# Side-chain replacements in a nanobody against a Chloroflexota DUF433 protein

An isoleucine on one helix marked the site addressed here, on a DUF433 domain-containing protein from a Chloroflexota bacterium. Aromatic and charged residues lay nearby, and the starting binder, a 124-residue nanobody, met them through CDR2 and CDR3. All structures and binding effects described below were predicted by computation, and none was measured in a laboratory.

Target sequence (possibly one domain of the protein): MVATAVHEHRYVHEVPGVNGGYPVVRGTRTPVRSIVEIFRQLDDFDRTAAYFSHLSPEQVRDALEYYIVHPERVDEDQRLNQAAWRRLTGR

Starting nanobody: QVQLVESGGGLVQAGGSLKVSCAASGRDFSNYNMAWFRQAPGKEREFVSGISFFGLPLYADSVKGRFTISRDNTKNTVSLQMDSLKPEDTAVYYCAAIRRSSLLIRSPDAVPYWGQGTQVTVSS

Predicted complex (target, then binder):
């Protein structure tokens, strides 16, 4: 198998049954998509890290760097999450 | 809001080196992701290298190991050192600035600000 260049992330992984198997912070159920969403709203790293008080700033940074490298996986999670929410509230 | 000026392009023989630089004007340079894209005649503009507002470098597979990106937030510059140049590296190189909140560095569709480009020509 030809290994693609993989950005190794100490704090991000995918676990079956957690967040639909899409990226979360290790040892938590916090989706990378949620960290990206809050960062986009606040447009400030320190305030984003403070918002996720159960995470260290290093965990938050690693999640954002994961998104920079793997935007497609996280964007798919976002799209599916939005679609599921629409079904629950009535199309 | 942001003006970008590339410099350092030129003609170089295969195997040679060249450094292109991009000077940014405007406020908040440190809050932008910066990238280099290139466009050869008859081809789509393609991602070459980027550097996030965190300083995380990214490289297209075709240039990894040969090109090095850097940024200097005090001088508002981003530079691309290009070593072991090949004729297929011949293109107009464009500097790009992307708001940090976008986080989409590799997509040309996400770029709100482009430079005018600088020609790099690698002769065989």
């Amino acid at each position: 198998m030809v290994a693609t260049a993989v950005h190794e992330h100490r704090y991000v992984h995918e676990v079956p049954g957690v967040n639909g198997g899409y990226p979360v912070v290790r040892g938590t159920r916090t989706p990378v998509r949620s960290i990206v969403e809050i960062f986009r709203q606040l447009d400030d790293f320190d305030r984003t890290a403070a918002y996720f008080s159960h995470l260290s700033p290093e965990q938050v940074r690693d999640a954002l760097e994961y998104y920079i490298v793997h935007p497609e996986r996280v964007d798919e999670d976002q799209r599916l999450n939005q679609a599921a929410w629409r079904r629950l509230t009535g199309r | 809001q942001v003006q970008l000026v590339e410099s350092g392009g030129g003609l170089v023989q295969a195997g040679g080196s060249l450094k292109v630089s991009c000077a940014a004007s405007g406020r908040d340079f440190s809050n932008y992701n910066m990238a280099w894209f290139r466009q050869a005649p008859g081809k789509e503009r393609e991602f070459v290298s980027g550097i996030s507002f965190f300083g995380l470098p990214l490289y297209a597979d075709s240039v990894k190991g040969r090109f090095t990106i850097s940024r200097d937030n005090t001088k508002n510059t981003v530079s691309l050192q290009m070593d072991s140049l090949k004729p297929e590296d011949t293109a107009v190189y464009y500097c790009a600035a992307i708001r940090r909140s976008s986080l989409l560095i590799r997509s040309p569709d996400a770029v709100p600000y482009w430079g005018q480009g600088t020609q790099v020509t690698v002769s065989s």

Residues are numbered sequentially along each chain, without an antibody numbering scheme. At the outset, binder L58, L103 and I105 converged on that isoleucine, target I68. Binder F53 lay against target F39, R100 formed a salt bridge with target D43, and R106 hydrogen-bonded to the backbone of target V69. All replacements were in the binder. Each variant was made from, and compared with, the best design so far, called the parent.

(1) Variant F54L/S101T was predicted to be affinity-enhancing. In CDR2, F54 had packed against target F45, R61, L64 and E65; the smaller leucine kept only R61 but formed a backbone hydrogen bond to it. In CDR3, threonine retained the serine's backbone bond to target R40 and contact with D43, and also packed on R40, plausibly through its extra methyl group. Binder L56 additionally reached target I68. Neither replacement could be credited alone, and the pair became the parent.

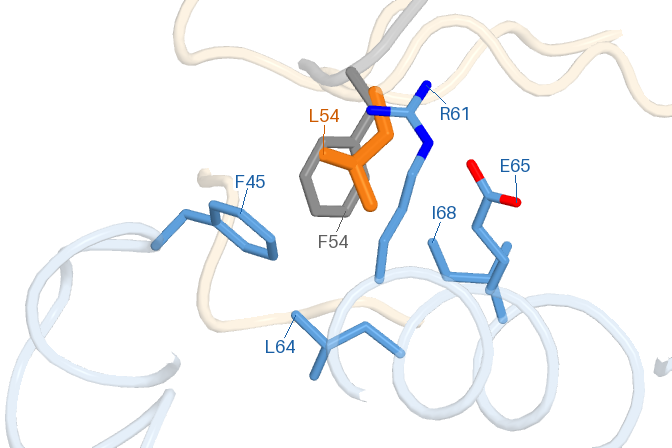
F54L near target F45, R61, L64 and E65, with the old side chain in gray, the new one in orange and target residues in blue. Each close-up shows one of several predicted models, with close polar atoms joined by dashes; some don't hold up in repeat predictions, and the text doesn't count them.

(2) The computed binding call for R99Y/L103P, both in CDR3, was a large loss. R99 had made no steady contact, whereas L103 had lain against target F39, Y67 and I68. No reliable complex emerged, so the new contacts could not be assessed. Either replacement, or their combination, might have reshaped the loop. The parent was retained.

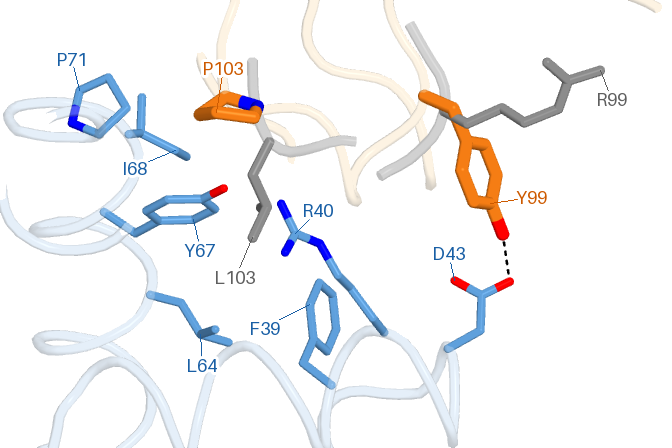
L103P and R99Y with target F39, Y67, I68 and P71.

(3) Against the target, L54Y/L56D made for a much worse predicted binder, and was dropped. These CDR2 leucines had contacted target R61 (L54) and E65 and I68 (L56), and the variant could not be placed with confidence. Aspartate at 56 would bring a negative charge beside E65 while removing nonpolar surface, a likely penalty, although the bulkier tyrosine may also have contributed.

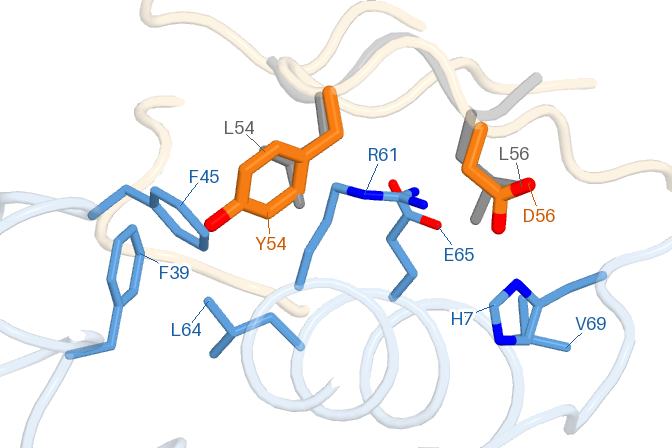
L56D and L54Y with target F45, R61, L64 and E65.

(4) For L58I/Y59L, in CDR2, modelled binding worsened. Isoleucine kept the contact of L58 with target I68 and added V69, while L59 grazed target V6, where the tyrosine had made no steady contact. Binder L54 gained target F45, but L56 lost I68. These exchanges did not clearly explain the decline; the tyrosine may have supported the nanobody's own structure. The parent stood.

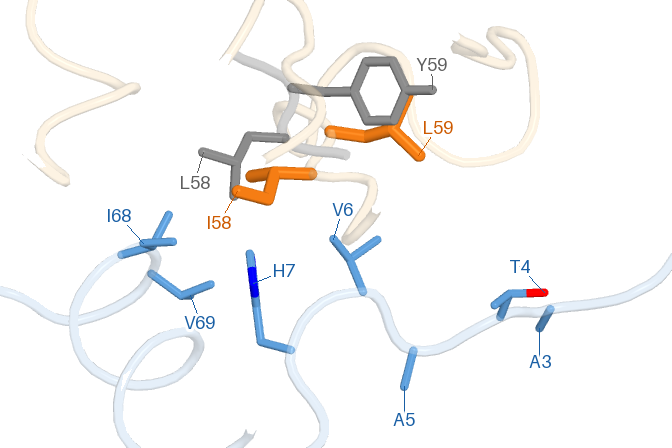
L58I and Y59L with target V6, I68 and V69.

(5) With R100F/S102P in place in CDR3, predicted binding fell sharply, and no dependable pose was found. R100 had packed on target F39 and D43, holding the latter by a salt bridge and a hydrogen bond to its backbone. Phenylalanine could supply neither polar side-chain interaction. Proline, which restricts the main chain, may also have disturbed the backbone bond from S102 to target R40. Both were discarded.

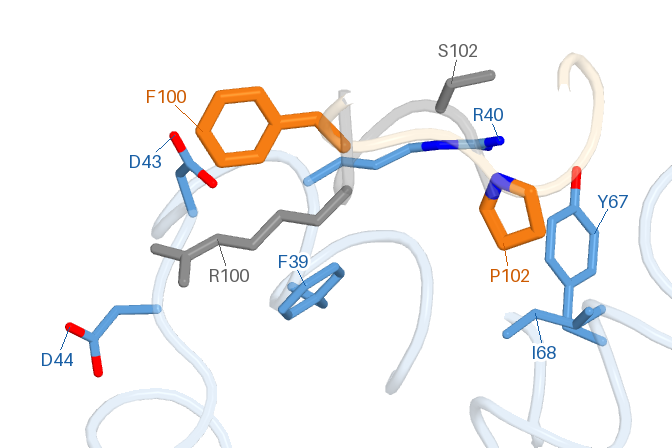
R100F and S102P, overlaid on the parent's pose, with target F39, R40 and D43.

(6) Variant L58F/R100K was predicted to be strongly affinity-lowering and was not kept. Its position on the target was uncertain. Lysine preserved the positive charge that had faced target D43, whereas phenylalanine put a larger, rigid ring where L58 had met target I68. Crowding at 58 was a plausible cause, but the replacements were not separated.

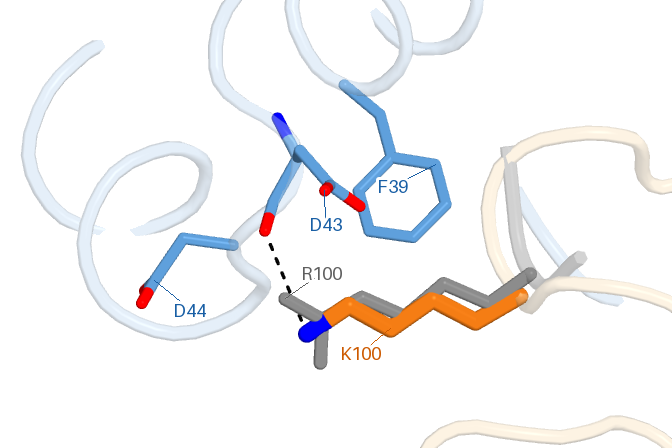
R100K with target F39, D43 and D44.

(7) The computed call for T101Y/I105M, in CDR3, was a large loss. Tyrosine retained the backbone bond to target R40 and the contact with D43 but lost the threonine's packing on R40. Methionine only brushed target I68, against which I105 had packed. Compact, branched side chains apparently fitted these positions more closely than longer ones, and the parent was kept.

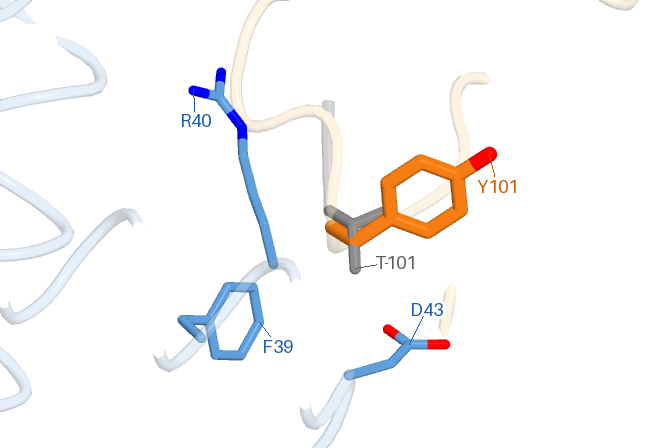
T101Y with target F39, R40 and D43.

(8) L54P/L58Y/L103M made for a far weaker predicted binder, with no credible arrangement on the target. The three leucines had contacted target R61 (L54), I68 (L58) and the F39/Y67/I68 patch (L103). Proline might have distorted CDR2 at its backbone bond to R61, and tyrosine again placed a ring at 58, but no single cause could be assigned. None was carried forward.

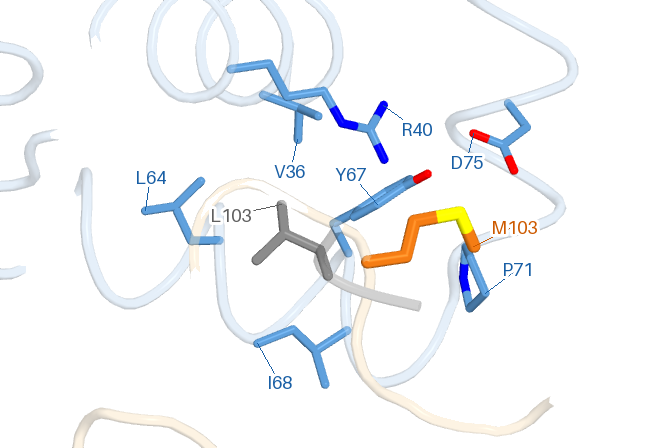
L103M, overlaid on the parent's pose, with target V36, Y67, I68 and P71.

(9) For F53Y/Y59M, in CDR2, modelled binding worsened greatly and the pose was unresolved. F53 had packed against target F39, and an added hydroxyl may have been poorly accommodated in that nonpolar contact. Y59 had no steady target contact, so any effect of its loss was probably indirect. The parent was unchanged.

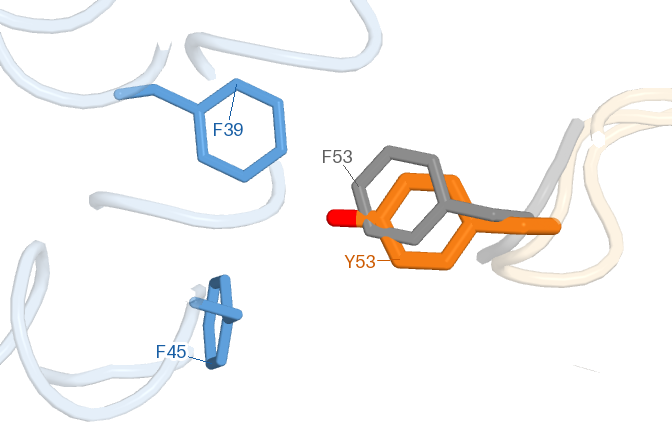
F53Y with target F39 and F45.

(10) With D28T/L104R in place, predicted binding stayed about level. Position 28, in CDR1, made no steady contact in either form. In CDR3, L104 had packed on target Y67 and P71; arginine kept Y67, gave up P71 and formed a salt bridge with target D75. Binder L103 also gained target V36. The new ion pair may simply have offset the lost packing, and the variant was not adopted.

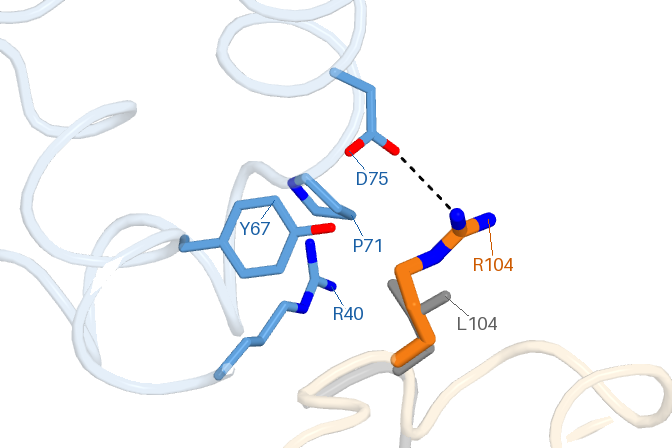
L104R with target Y67, P71 and D75.

(11) Variant L54F/L103D was predicted to lower affinity severely and yielded no trustworthy complex. Position 54, beside target R61, merely reverted to the phenylalanine of the starting design. Suspicion therefore fell mainly on aspartate, which would be costly to bury against target F39, Y67 and I68 in place of L103. The parent was retained.

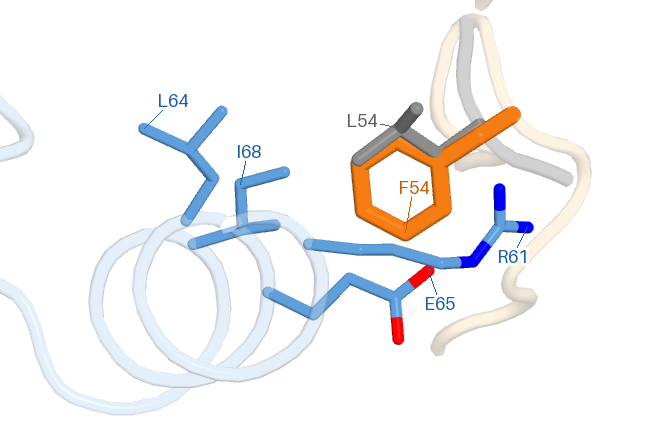
L54F, overlaid on the parent's pose, with target R61, L64, E65 and I68.

(12) The computed call for F53W/L58F/R100H was a large loss, without a convincing pose. The CDR2 replacements enlarged the side chains that had met target F39 and I68, respectively. Histidine, short and mostly uncharged at neutral pH, was unlikely to reproduce the salt bridge from R100 to target D43. Any of the three could have been responsible, and all were rejected.

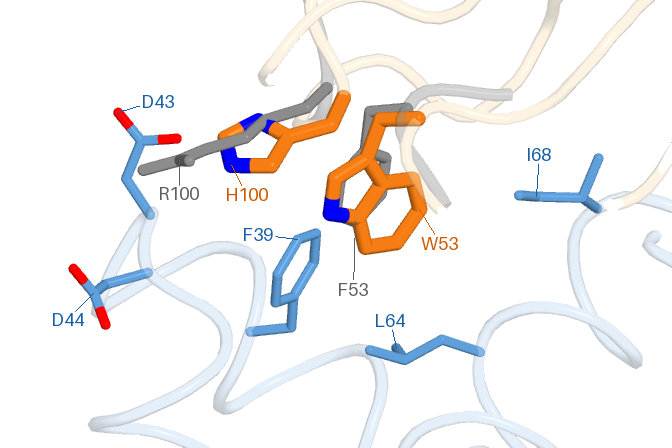
R100H and F53W with target F39, D43 and I68.

(13) Against the target, L56M/L103P/L104R made for a better predicted binder. The longer, flexible methionine kept target E65 and I68 and reached V69. Proline retained target Y67 and I68 and exchanged F39 for P71, while R104 lost the leucine's contacts and made no steady ones. Binder T101 and S102 lost their backbone bonds to target R40, but T101 gained F39, L54 gained F45, and R106 added a hydrogen bond to the I68 backbone. CDR3 thus appeared to have reseated itself, although no replacement could be credited individually. Proline at 103 was evidently acceptable in this setting, suggesting that variant 2 had suffered from R99Y or from its particular combination. This variant became the parent.

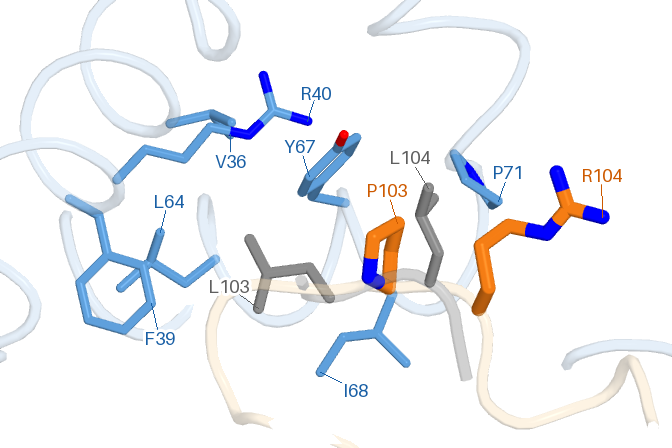
L103P and L104R with target F39, Y67, I68 and P71.

(14) For Y59L/R106K, modelled binding worsened greatly. In CDR3, R106 had hydrogen-bonded to the backbone of target I68 and V69, whereas lysine made only glancing contact with V69. Charge alone seemed insufficient, perhaps because arginine's broad guanidinium group can span neighbouring carbonyls. L59 skimmed target A3 and T4, and binder L54 lost target F45. Y59L had also featured in the decline of variant 4 and may have shared responsibility. The parent stood.

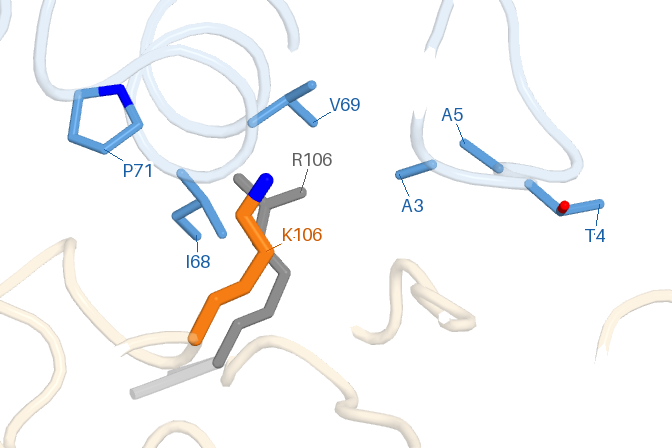
R106K with target I68, V69 and P71.

(15) With N33H/R100K in place, predicted binding rose. In CDR1, the histidine ring packed on target I68, which asparagine had scarcely reached. Lysine preserved the arginine's packing on target F39 and D43, along with the salt bridge and the hydrogen bond to the D43 backbone. Binder F53 gained target F45, while L54 lost a contact with E65. Fuller coverage of I68 was a plausible, though not isolated, source of the gain, and the tolerance of lysine pointed to L58F as the likelier problem in variant 6. Both replacements entered the parent.

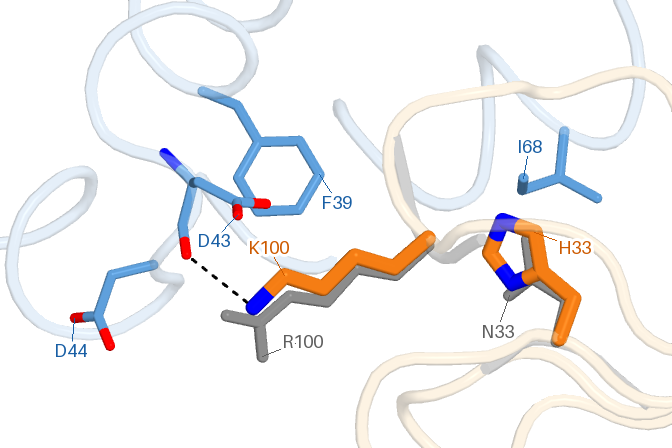
R100K and N33H with target F39, D43 and I68.

(16) Variant M56Y/R106W was predicted to be strongly affinity-lowering, and no well-defined complex was obtained. A rigid tyrosine may not have followed the surface of target E65, I68 and V69 as methionine had. Tryptophan was unlikely to reproduce the bonding of R106 to the target's I68 and V69 backbone. Neither was kept.

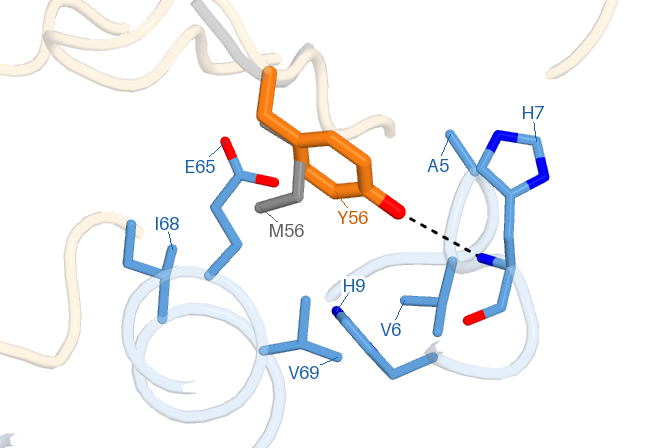
M56Y with target E65, I68 and V69.

(17) The computed call for K100L/R106Q was a large loss, again without a reliable pose. Both replacements removed a positive charge from CDR3. Leucine could not pair with target D43, and glutamine, although a hydrogen-bond donor, may have been too short to reach the backbone of target I68 and V69. The parent was retained.

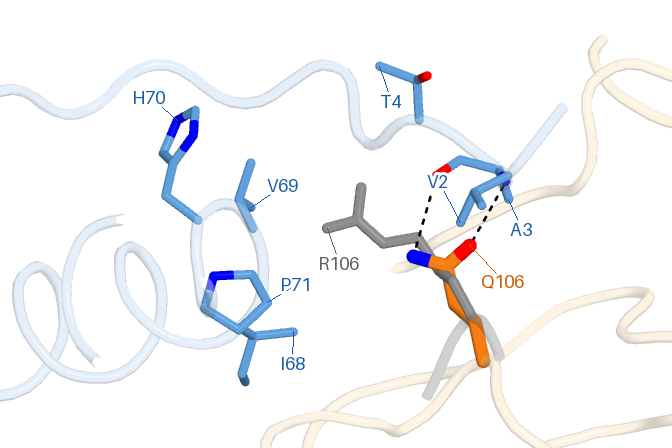
R106Q with target I68, V69, H70 and P71.

The best design overall was variant 15, which carried N33H/F54L/L56M/R100K/S101T/L103P/L104R. It had a confidently modelled interface and was predicted to bind far better than the starting nanobody.

Final nanobody: QVQLVESGGGLVQAGGSLKVSCAASGRDFSNYHMAWFRQAPGKEREFVSGISFLGMPLYADSVKGRFTISRDNTKNTVSLQMDSLKPEDTAVYYCAAIRKTSPRIRSPDAVPYWGQGTQVTVSS

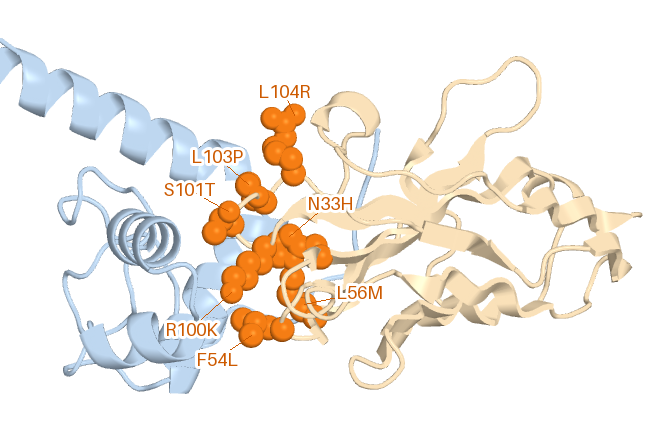
The whole final complex, with the target in pale blue, the binder in pale orange and side chains that differ from the start as orange spheres.

Taken together, the predictions favored close packing by moderately sized side chains along the target's helical E65–P71 stretch. Binder H33, M56 and I105 surrounded target I68, and P103 lay against Y67 and P71. On the other part of the site, binder F53, L54 and T101 covered target F39 and F45, with L54 also bonding through its backbone to R61. Two polar anchors were favored: a long, positively charged side chain at binder position 100, either lysine or arginine, for target D43, and arginine specifically at 106 for the backbone of target I68 and V69. The backbone bonds to target R40 and a steady contact from binder position 104 appeared dispensable.

The predictions disfavored acidic residues at binder positions 56 and 103, larger rings at 53, aromatic residues at 56, 58 and 101, loss of the charge at 100, and replacement of Y59, I105 or R106. Because every variant combined replacements, these preferences remained inferences, and L103P and R100K showed that the same replacement could appear in both a predicted loss and a predicted gain.